User: The target is a PaaI family thioesterase from Alphaproteobacteria: MQPVHRSVPSKLLKLQHELERPPYNLWLGAKAVSLDETRRTVAISLGFRAELGYHPEEDIFHGGVLAALADIAGYASVAIWSTASTPTISLNVDYLAPARGPELIARASVRRLGRSISRSDIEILANEKLVALARGSFSMQER

The starting design is a 63-residue minibinder: NEEEIEELERQLRELIAEYQRLVDEKAASDDGEEIAELEARIEAVEAEFEEVHNEYMRKKREQ

Predicted complex (target, then binder):
């Protein structure tokens, strides 16, 4: 029998770990949904709760929460392919529409995995509607 | 159904905790044989997490 072709586990656990490792991320509560290793795309979800709200009577996510979700999706999307630490250098967020609950989906697509700097684009959807676009640059710091 | 989802969530949390312990042990080790053993255990936990996560997502869609 030739050597067994071992299926490498997907990076899904590593993604979920990044969503929980920093205390802020654990508090925020984003969850890994899926990843596409060929396209280097990840999807994470975030459920609405009152502490994340902007509006006193409507389930609308605060804009700061969208920025936090984009940041986390962005740096996690590059971190899972590397052993490097991936702190954010810059993040730009365009807010396009009110982000209504019950859930956000952030999709981060890696555009460049560089030796020193990586880039990812992030789309955030609420109810399958695009509510924010983001672009992030991340440092690739060897530990 | 809710009970099944809660049980799957518990399993996912346990797998994440085990993953963290193994990663910390690996980072603290200078022994190549120990590192290799920990890497194999990490891969096993990653595989189990994927299986449980897929079932969790399937159950959530049924809800």
């Amino acid at each position: 029998m030739q050597p067994v072709h071992r299926s490498v586990p997907s990076k899904l656990l590593k993604l979920q770990h990044e969503l929980e490792r920093p205390p802020y991320n654990l508090w925020l509560g984003a969850k890994a949904v899926s990843l596409d290793e060929t396209r280097r795309t990840v999807a994470i979800s975030l459920g609405f709760r009152a502490e994340l709200g902007y509006h006193p009577e409507e389930d609308i996510f605060h804009g700061g929460v969208l920025a936090a979700l984009a940041d986390i999706a962005g740096y996690a999307s590059v971190a899972i392919w590397s052993t490097a630490s991936t702190p954010t250098i810059s993040l730009n967020v365009d807010y396009l529409a009110p982000a209504r609950g019950p859930e956000l989906i952030a999709r981060a697509s890696v555009r460049r995995l560089g030796r020193s700097i990586s880039r990812s684009d992030i789309e955030i959807l609420a109810n399958e509607k695009l509510v924010a676009l983001a672009r992030g640059s991340f440092s690739m710091q060897e530990r | 159904n809710e009970e099944e989802i809660e049980e799957l969530e518990r399993q996912l949390r346990e797998l994440i905790a085990e993953y963290q312990r193994l990663v910390d042990e690996k980072a603290a080790s200078d022994d190549g044989e120990e590192i290799a053993e920990l890497e194999a255990r990490i891969e096993a936990v990653e595989a189990e997490f994927e299986e449980v996560h897929n079932e969790y997502m399937r159950k959530k869609r049924e809800q």

Which part of the target matters here?

Advisor: The site comprises a loop at Pro9 to Lys11, a helical stretch from Leu12 to Glu20, and strand residues Ala32 and Val33. None of these binders has been made or tested, so every structure and binding effect is a prediction.

User: What happens with leucine in place of the binder's Glu46 and valine in place of Met57, both in helix 2?

Advisor: The starting design, our baseline, has no reliable placement on the target, so neither residue has known contacts. This variant is less likely to bind, by the model. It also lacks a dependable pose, leaving no contacts to explain why.

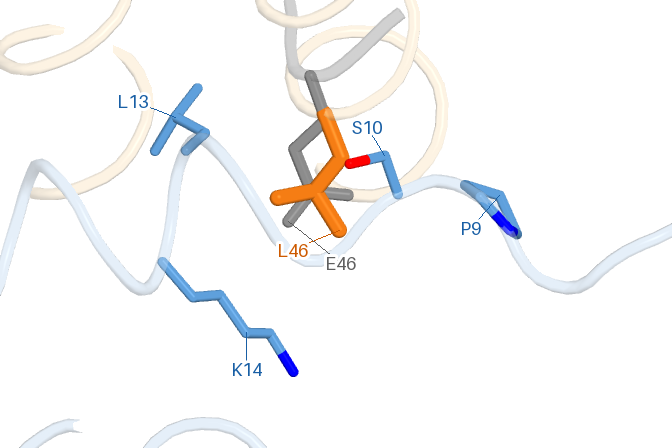
Leucine in place of Glu46 near target Pro9 and Leu13, with the old side chain gray, the new one orange and target residues blue. Throughout, dashed lines are the polar contacts of just the one model drawn; the description keeps to bonds found in a majority of the models.

User: What about serine in place of Phe49, also in helix 2?

Advisor: Phe49 has no established partner. A weaker binder is expected, again without a settled position. Losing the large ring may remove useful hydrophobic surface.

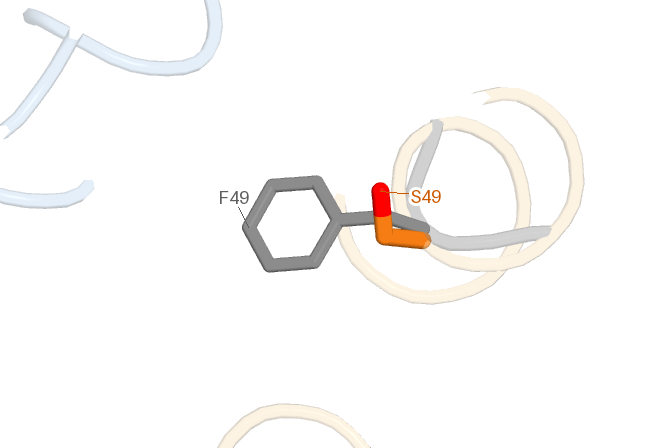
Serine in place of Phe49, with the binders overlaid and no target residue close enough to draw.

User: Tyrosine in place of Ile16, in helix 1, with asparagine in place of Glu50?

Advisor: Neither original has defined contacts. The model makes binding less likely. The pose remains uncertain, and the two effects can't be separated.

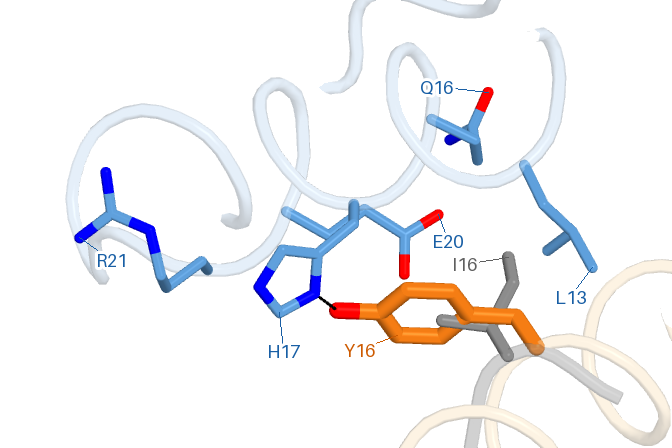
Tyrosine in place of Ile16, near target Leu13, Gln16, His17 and Glu20.

User: Phenylalanine in place of Tyr19 and lysine in place of Glu46?

Advisor: Their partners are likewise unknown. Removing a hydroxyl and reversing a charge gives a weaker predicted binder, with no trustworthy interface to interpret.

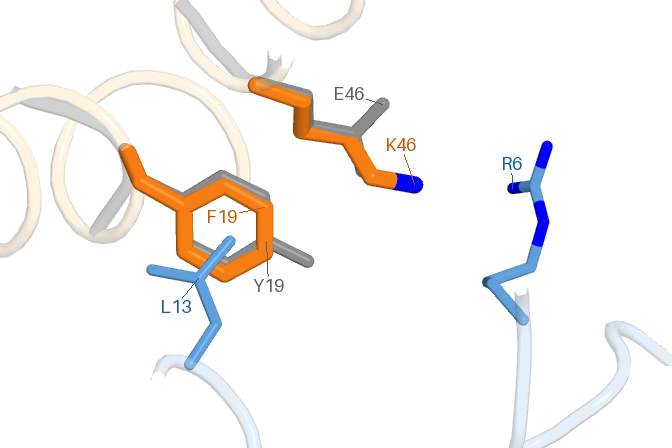
Phenylalanine in place of Tyr19 and lysine in place of Glu46, overlaid near target Arg6 and Leu13.

User: Valine in place of Ile16 and leucine in place of Phe49?

Advisor: Neither can be assigned contacts in the baseline. With both hydrophobic side chains trimmed, binding is less likely, by the model, and the placement stays unresolved.

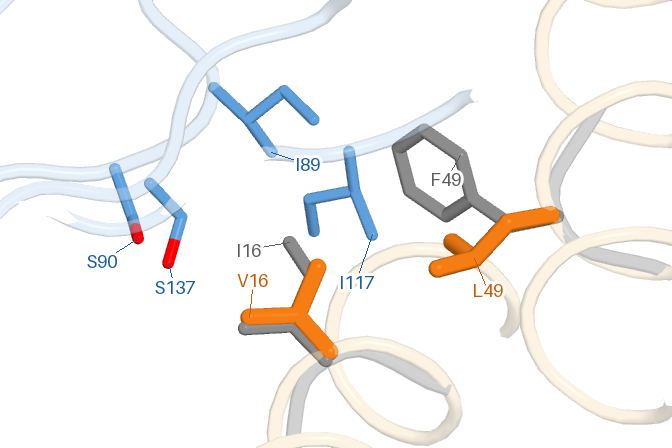
Valine in place of Ile16 and leucine in place of Phe49, overlaid near target Ile89 and Ile117.

User: Arginine in place of Phe49 and phenylalanine in place of Tyr56?

Advisor: These helix 2 rings have no known partners. The design is expected to bind more weakly, and no clear pose emerges to show why. The starting design remains the baseline.

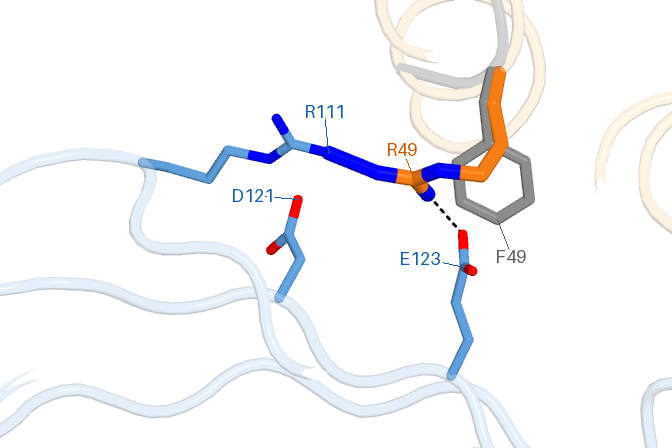
Arginine in place of Phe49, overlaid near target Arg111, Asp121 and Glu123.

User: And valine in place of Ile16 on its own?

Advisor: Ile16 has no assignable contacts. This design is far more likely to bind, by the model, and becomes the baseline. It now has a defined pose, with Val16 against target Leu13, Gln16, His17 and Glu20. Having one carbon fewer may let the helices sit closer. The binder's Phe49 lies on target Leu12, Leu13 and Gln16, which may explain why valine brings no gain when leucine replaces that ring.

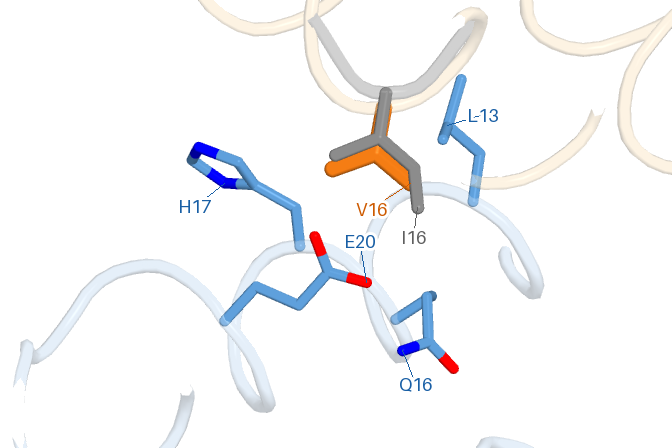
Valine in place of Ile16, beside target Leu13, Gln16, His17 and Glu20.

User: What about methionine in place of Val16?

Advisor: Val16 rests on those four residues of the target helix. Methionine is expected to weaken binding, so valine stays. The binder shifts to another pose, with Met16 on target Ile89 and Ser137, perhaps because the longer chain fits the original spot poorly.

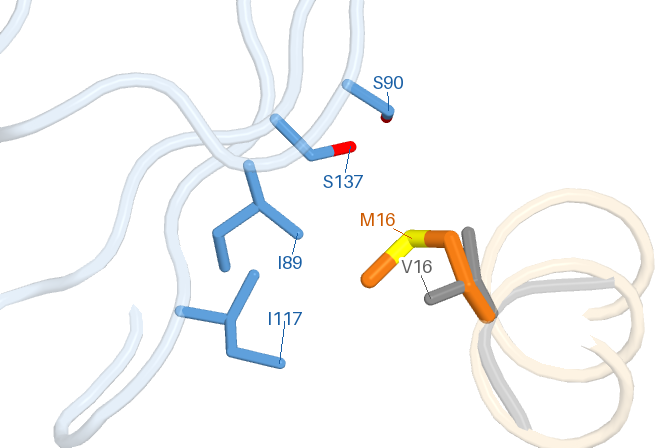
Methionine in place of Val16, overlaid near target Ile89 and Ser137.

User: Leucine in place of Val45, isoleucine in place of Ala47 and tyrosine in place of Phe49?

Advisor: On the target, Val45 grazes Leu13, Ala47 meets Pro9, and Phe49 covers Leu12, Leu13 and Gln16. A stronger binder is predicted, and all three changes enter the baseline. Each keeps its partners, while the binder's His53 gains a hydrogen bond to the backbone of target Val33. The larger side chains may seat helix 2 better, though none can be credited individually.

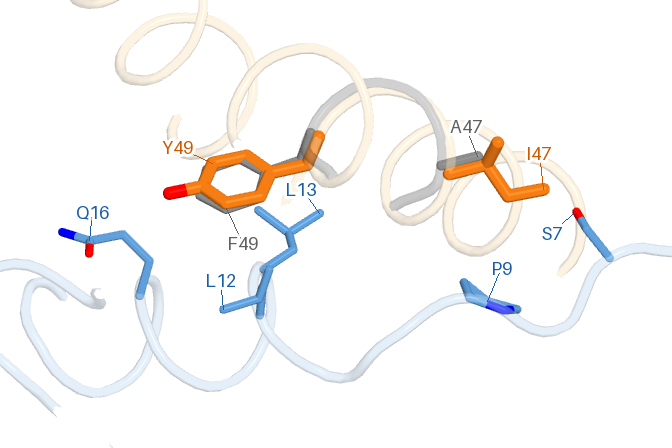
Tyrosine in place of Phe49 and isoleucine in place of Ala47, beside target Pro9, Leu12, Leu13 and Gln16.

User: Arginine in place of Leu45?

Advisor: Leu45 only brushes target Leu13. Binding becomes much less likely, by the model, and the pose is no longer reliable. So light a contact hardly explains that, but a charge may be unwelcome beside the leucine or may disturb the binder's own packing.

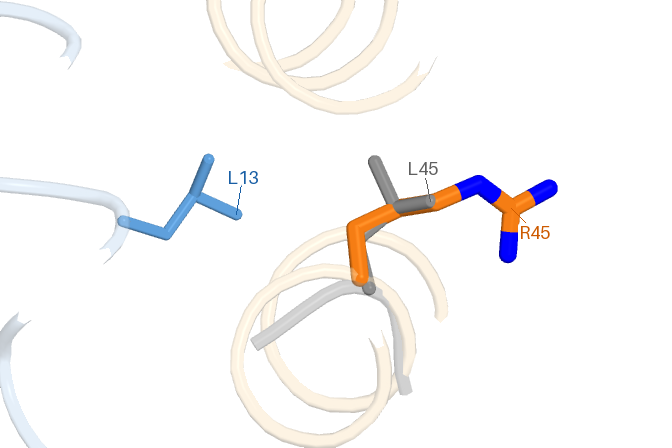
Arginine in place of Leu45, laid onto the baseline pose near target Leu13.

User: Leucine in place of Val16, glutamine in place of Glu50 and tyrosine in place of His53?

Advisor: Val16 sits on target Leu13, Gln16 and Glu20, and Glu50 on target Ser10. His53 touches target Leu12 and Val33 and makes the backbone hydrogen bond. The expected result is a far weaker binder, with no settled pose. Crowding at binder position 16 or loss of that bond could each contribute.

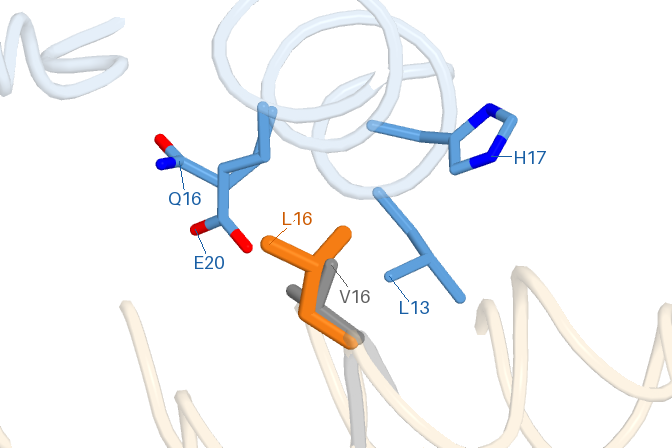
Leucine in place of Val16, laid onto the baseline pose near target Leu13, Gln16 and Glu20.

User: Valine in place of Tyr19, aspartate in place of Leu45 and arginine in place of Glu46?

Advisor: On the target, Tyr19 spans Leu13, Lys14 and His17, Leu45 skims Leu13, and Glu46 lies against Pro9 and Leu13. The model finds this design much less likely to bind and cannot place it securely. All three border target Leu13, so removing a ring and altering charges probably spoils the packing there.

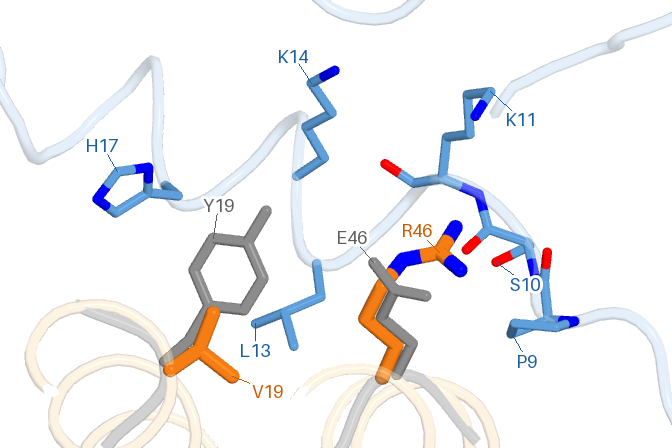
Arginine in place of Glu46 and valine in place of Tyr19, laid onto the baseline pose near target Pro9, Leu13 and His17.

User: Phenylalanine in place of Val16?

Advisor: Valine contacts target Leu13, Gln16 and Glu20. Predicted binding is far weaker. The ring keeps those partners and adds target His17, and the binder's Glu50 reaches target Leu12. However, the binder's Gln20 loses its packing against target His17, and Tyr49 loses target Gln16. The bulk seems to push neighbouring contacts apart.

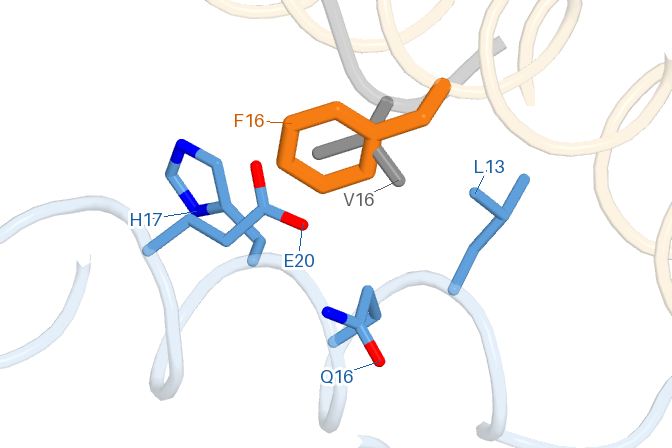
Phenylalanine in place of Val16, beside target Leu13, Gln16, His17 and Glu20.

User: Phenylalanine in place of Tyr49?

Advisor: Tyr49 lies across target Leu12, Leu13 and Gln16. Without its hydroxyl, the design is far less likely to bind, by the model. The pose changes, putting Phe49 on target Ile89 and Ile117. The hydroxyl may suit the site's partly polar edge, although no hydrogen bond explains it. Phenylalanine occupies the original site alongside Val45 and Ala47, so context probably matters.

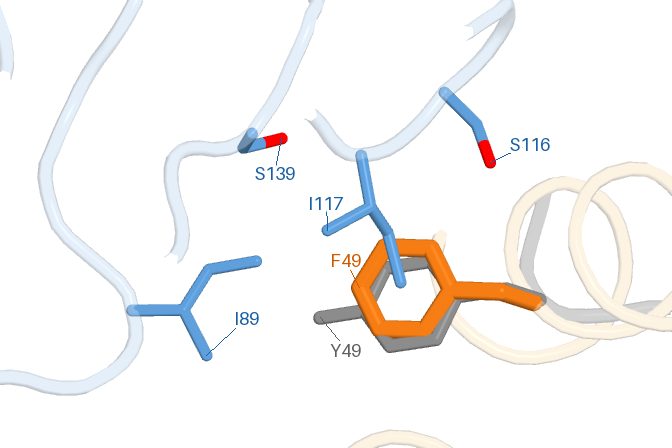
Phenylalanine in place of Tyr49, overlaid near target Ile89 and Ile117.

User: Isoleucine in place of Val16, lysine in place of Glu43 and aspartate in place of Met57?

Advisor: Val16 has its three helix partners, Glu43 meets target Pro9, and Met57 just reaches target Val33. A much weaker binder is expected. Lys43 and Asp57 keep those contacts, but Ile16 misses target Glu20, and the binder's His53 loses its backbone hydrogen bond. That fits a preference for valine, though the other changes may share responsibility.

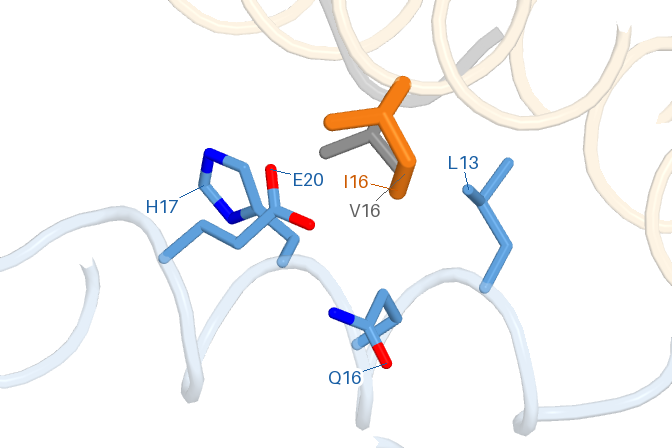
Isoleucine in place of Val16, beside target Leu13, Gln16, His17 and Glu20.

User: Aspartate in place of Glu7 and serine in place of Gln20, both in helix 1?

Advisor: Glu7 has no steady partner, while Gln20 lies against target His17 and hydrogen-bonds to it. This design is more likely to bind, by the model, and takes over as the baseline. Asp7 makes no lasting contact, and Ser20 barely reaches the histidine. The contacts don't explain the gain, but that hydrogen bond appears dispensable.

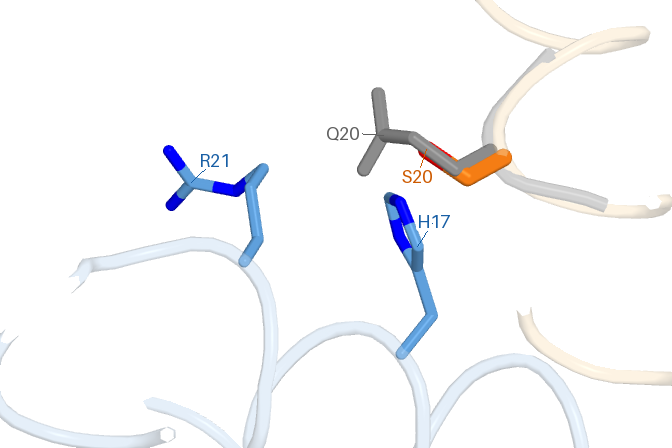
Serine in place of Gln20, near target His17 and Arg21.

User: Lysine in place of Arg13 and methionine in place of Glu46?

Advisor: The binder's Arg13 has no consistent contact, and Glu46 rests on target Pro9 and Leu13. Binding is expected to be stronger, so both changes join the baseline. Lys13 also lacks a steady partner, while Met46 keeps both contacts and adds target Lys11. A flexible, uncharged chain plausibly suits proline and leucine better than a carboxylate, though its effect isn't isolated.

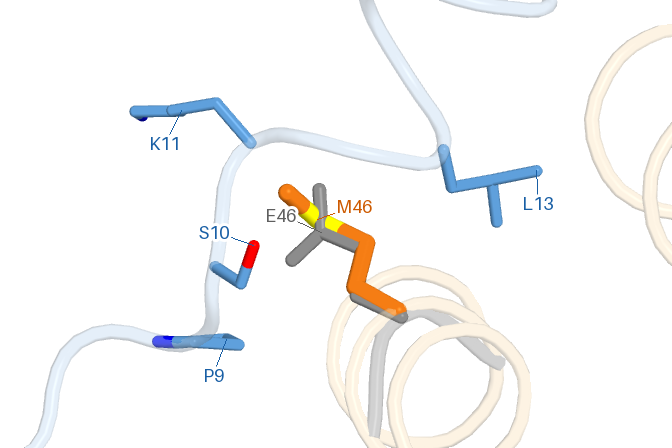
Methionine in place of Glu46, beside target Pro9, Lys11 and Leu13.

User: Alanine in place of Val16 and isoleucine in place of Met46?

Advisor: Val16 holds target Leu13, Gln16 and Glu20, and Met46 holds target Pro9, Lys11 and Leu13. By the model, binding is much less likely. Both replacements only graze the target, suggesting too little reach. The binder's Tyr19 loses target Lys14, and Glu43 and Ile47 lose target Pro9. A new salt bridge from binder Glu9 to target Lys31 and a hydrogen bond from binder Ser20 to target His17 don't compensate.

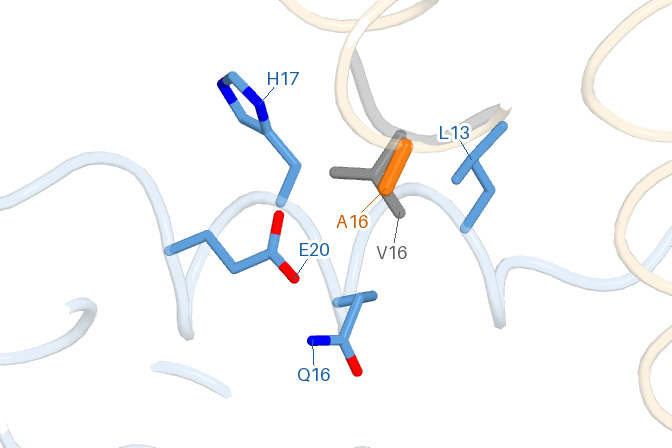
Alanine in place of Val16, beside target Leu13, Gln16, His17 and Glu20.

User: Tyrosine in place of Glu50?

Advisor: Glu50 sits against target Ser10. The design is expected to be a far weaker binder, and its placement becomes uncertain. The ring may be too bulky beside the loop, or the lost negative charge may matter near target Lys11 and Lys14.

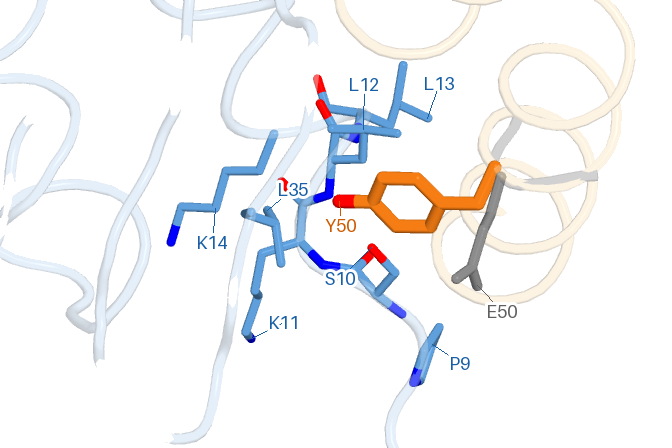
Tyrosine in place of Glu50, laid onto the baseline pose near target Ser10, Lys11 and Lys14.

User: Which design is best overall?

Advisor: It is the baseline carrying Asp7, Lys13, Val16, Ser20, Leu45, Met46, Ile47 and Tyr49. It has a confidently predicted interface and is far more likely to bind than the start, by the model.

Its sequence is: NEEEIEDLERQLKELVAEYSRLVDEKAASDDGEEIAELEARIEALMIEYEEVHNEYMRKKREQ

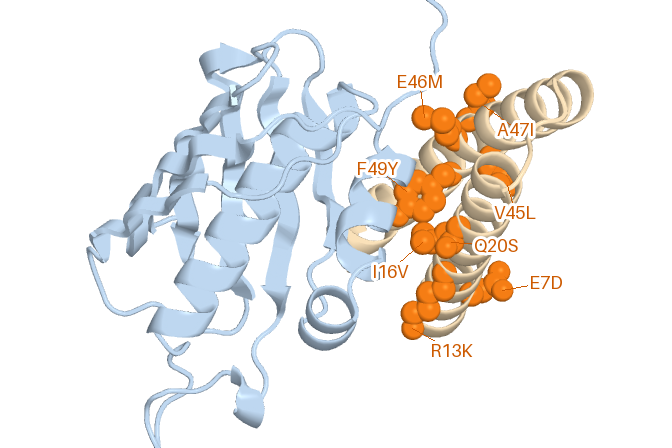
The whole final complex, with the target pale blue, the binder pale orange and side chains that differ from the start as orange spheres.

User: So what does this target want from a binder?

Advisor: The predictions favor close packing around target Leu13. On binder helix 1, that means compact valine at 16, with Tyr19 spreading toward target Lys14 and His17. On helix 2, they favor tyrosine at 49 over target Leu12, Leu13 and Gln16, and flexible methionine at 46 reaching the loop. The binder's Glu43 and Ile47 meet target Pro9, Glu50 meets target Ser10, and His53 hydrogen-bonds to the backbone of target Val33. The evidence is clearest for Val16, Tyr49 and Glu50, each of which is varied alone.

The predictions argue against longer or bulkier side chains at binder position 16, and probably against alanine there too. They also disfavor a charge at 45, removing the hydroxyl at 49 and tyrosine at 50. Extra polar bonds at the edge appear to be worth less than preserving the snug central fit.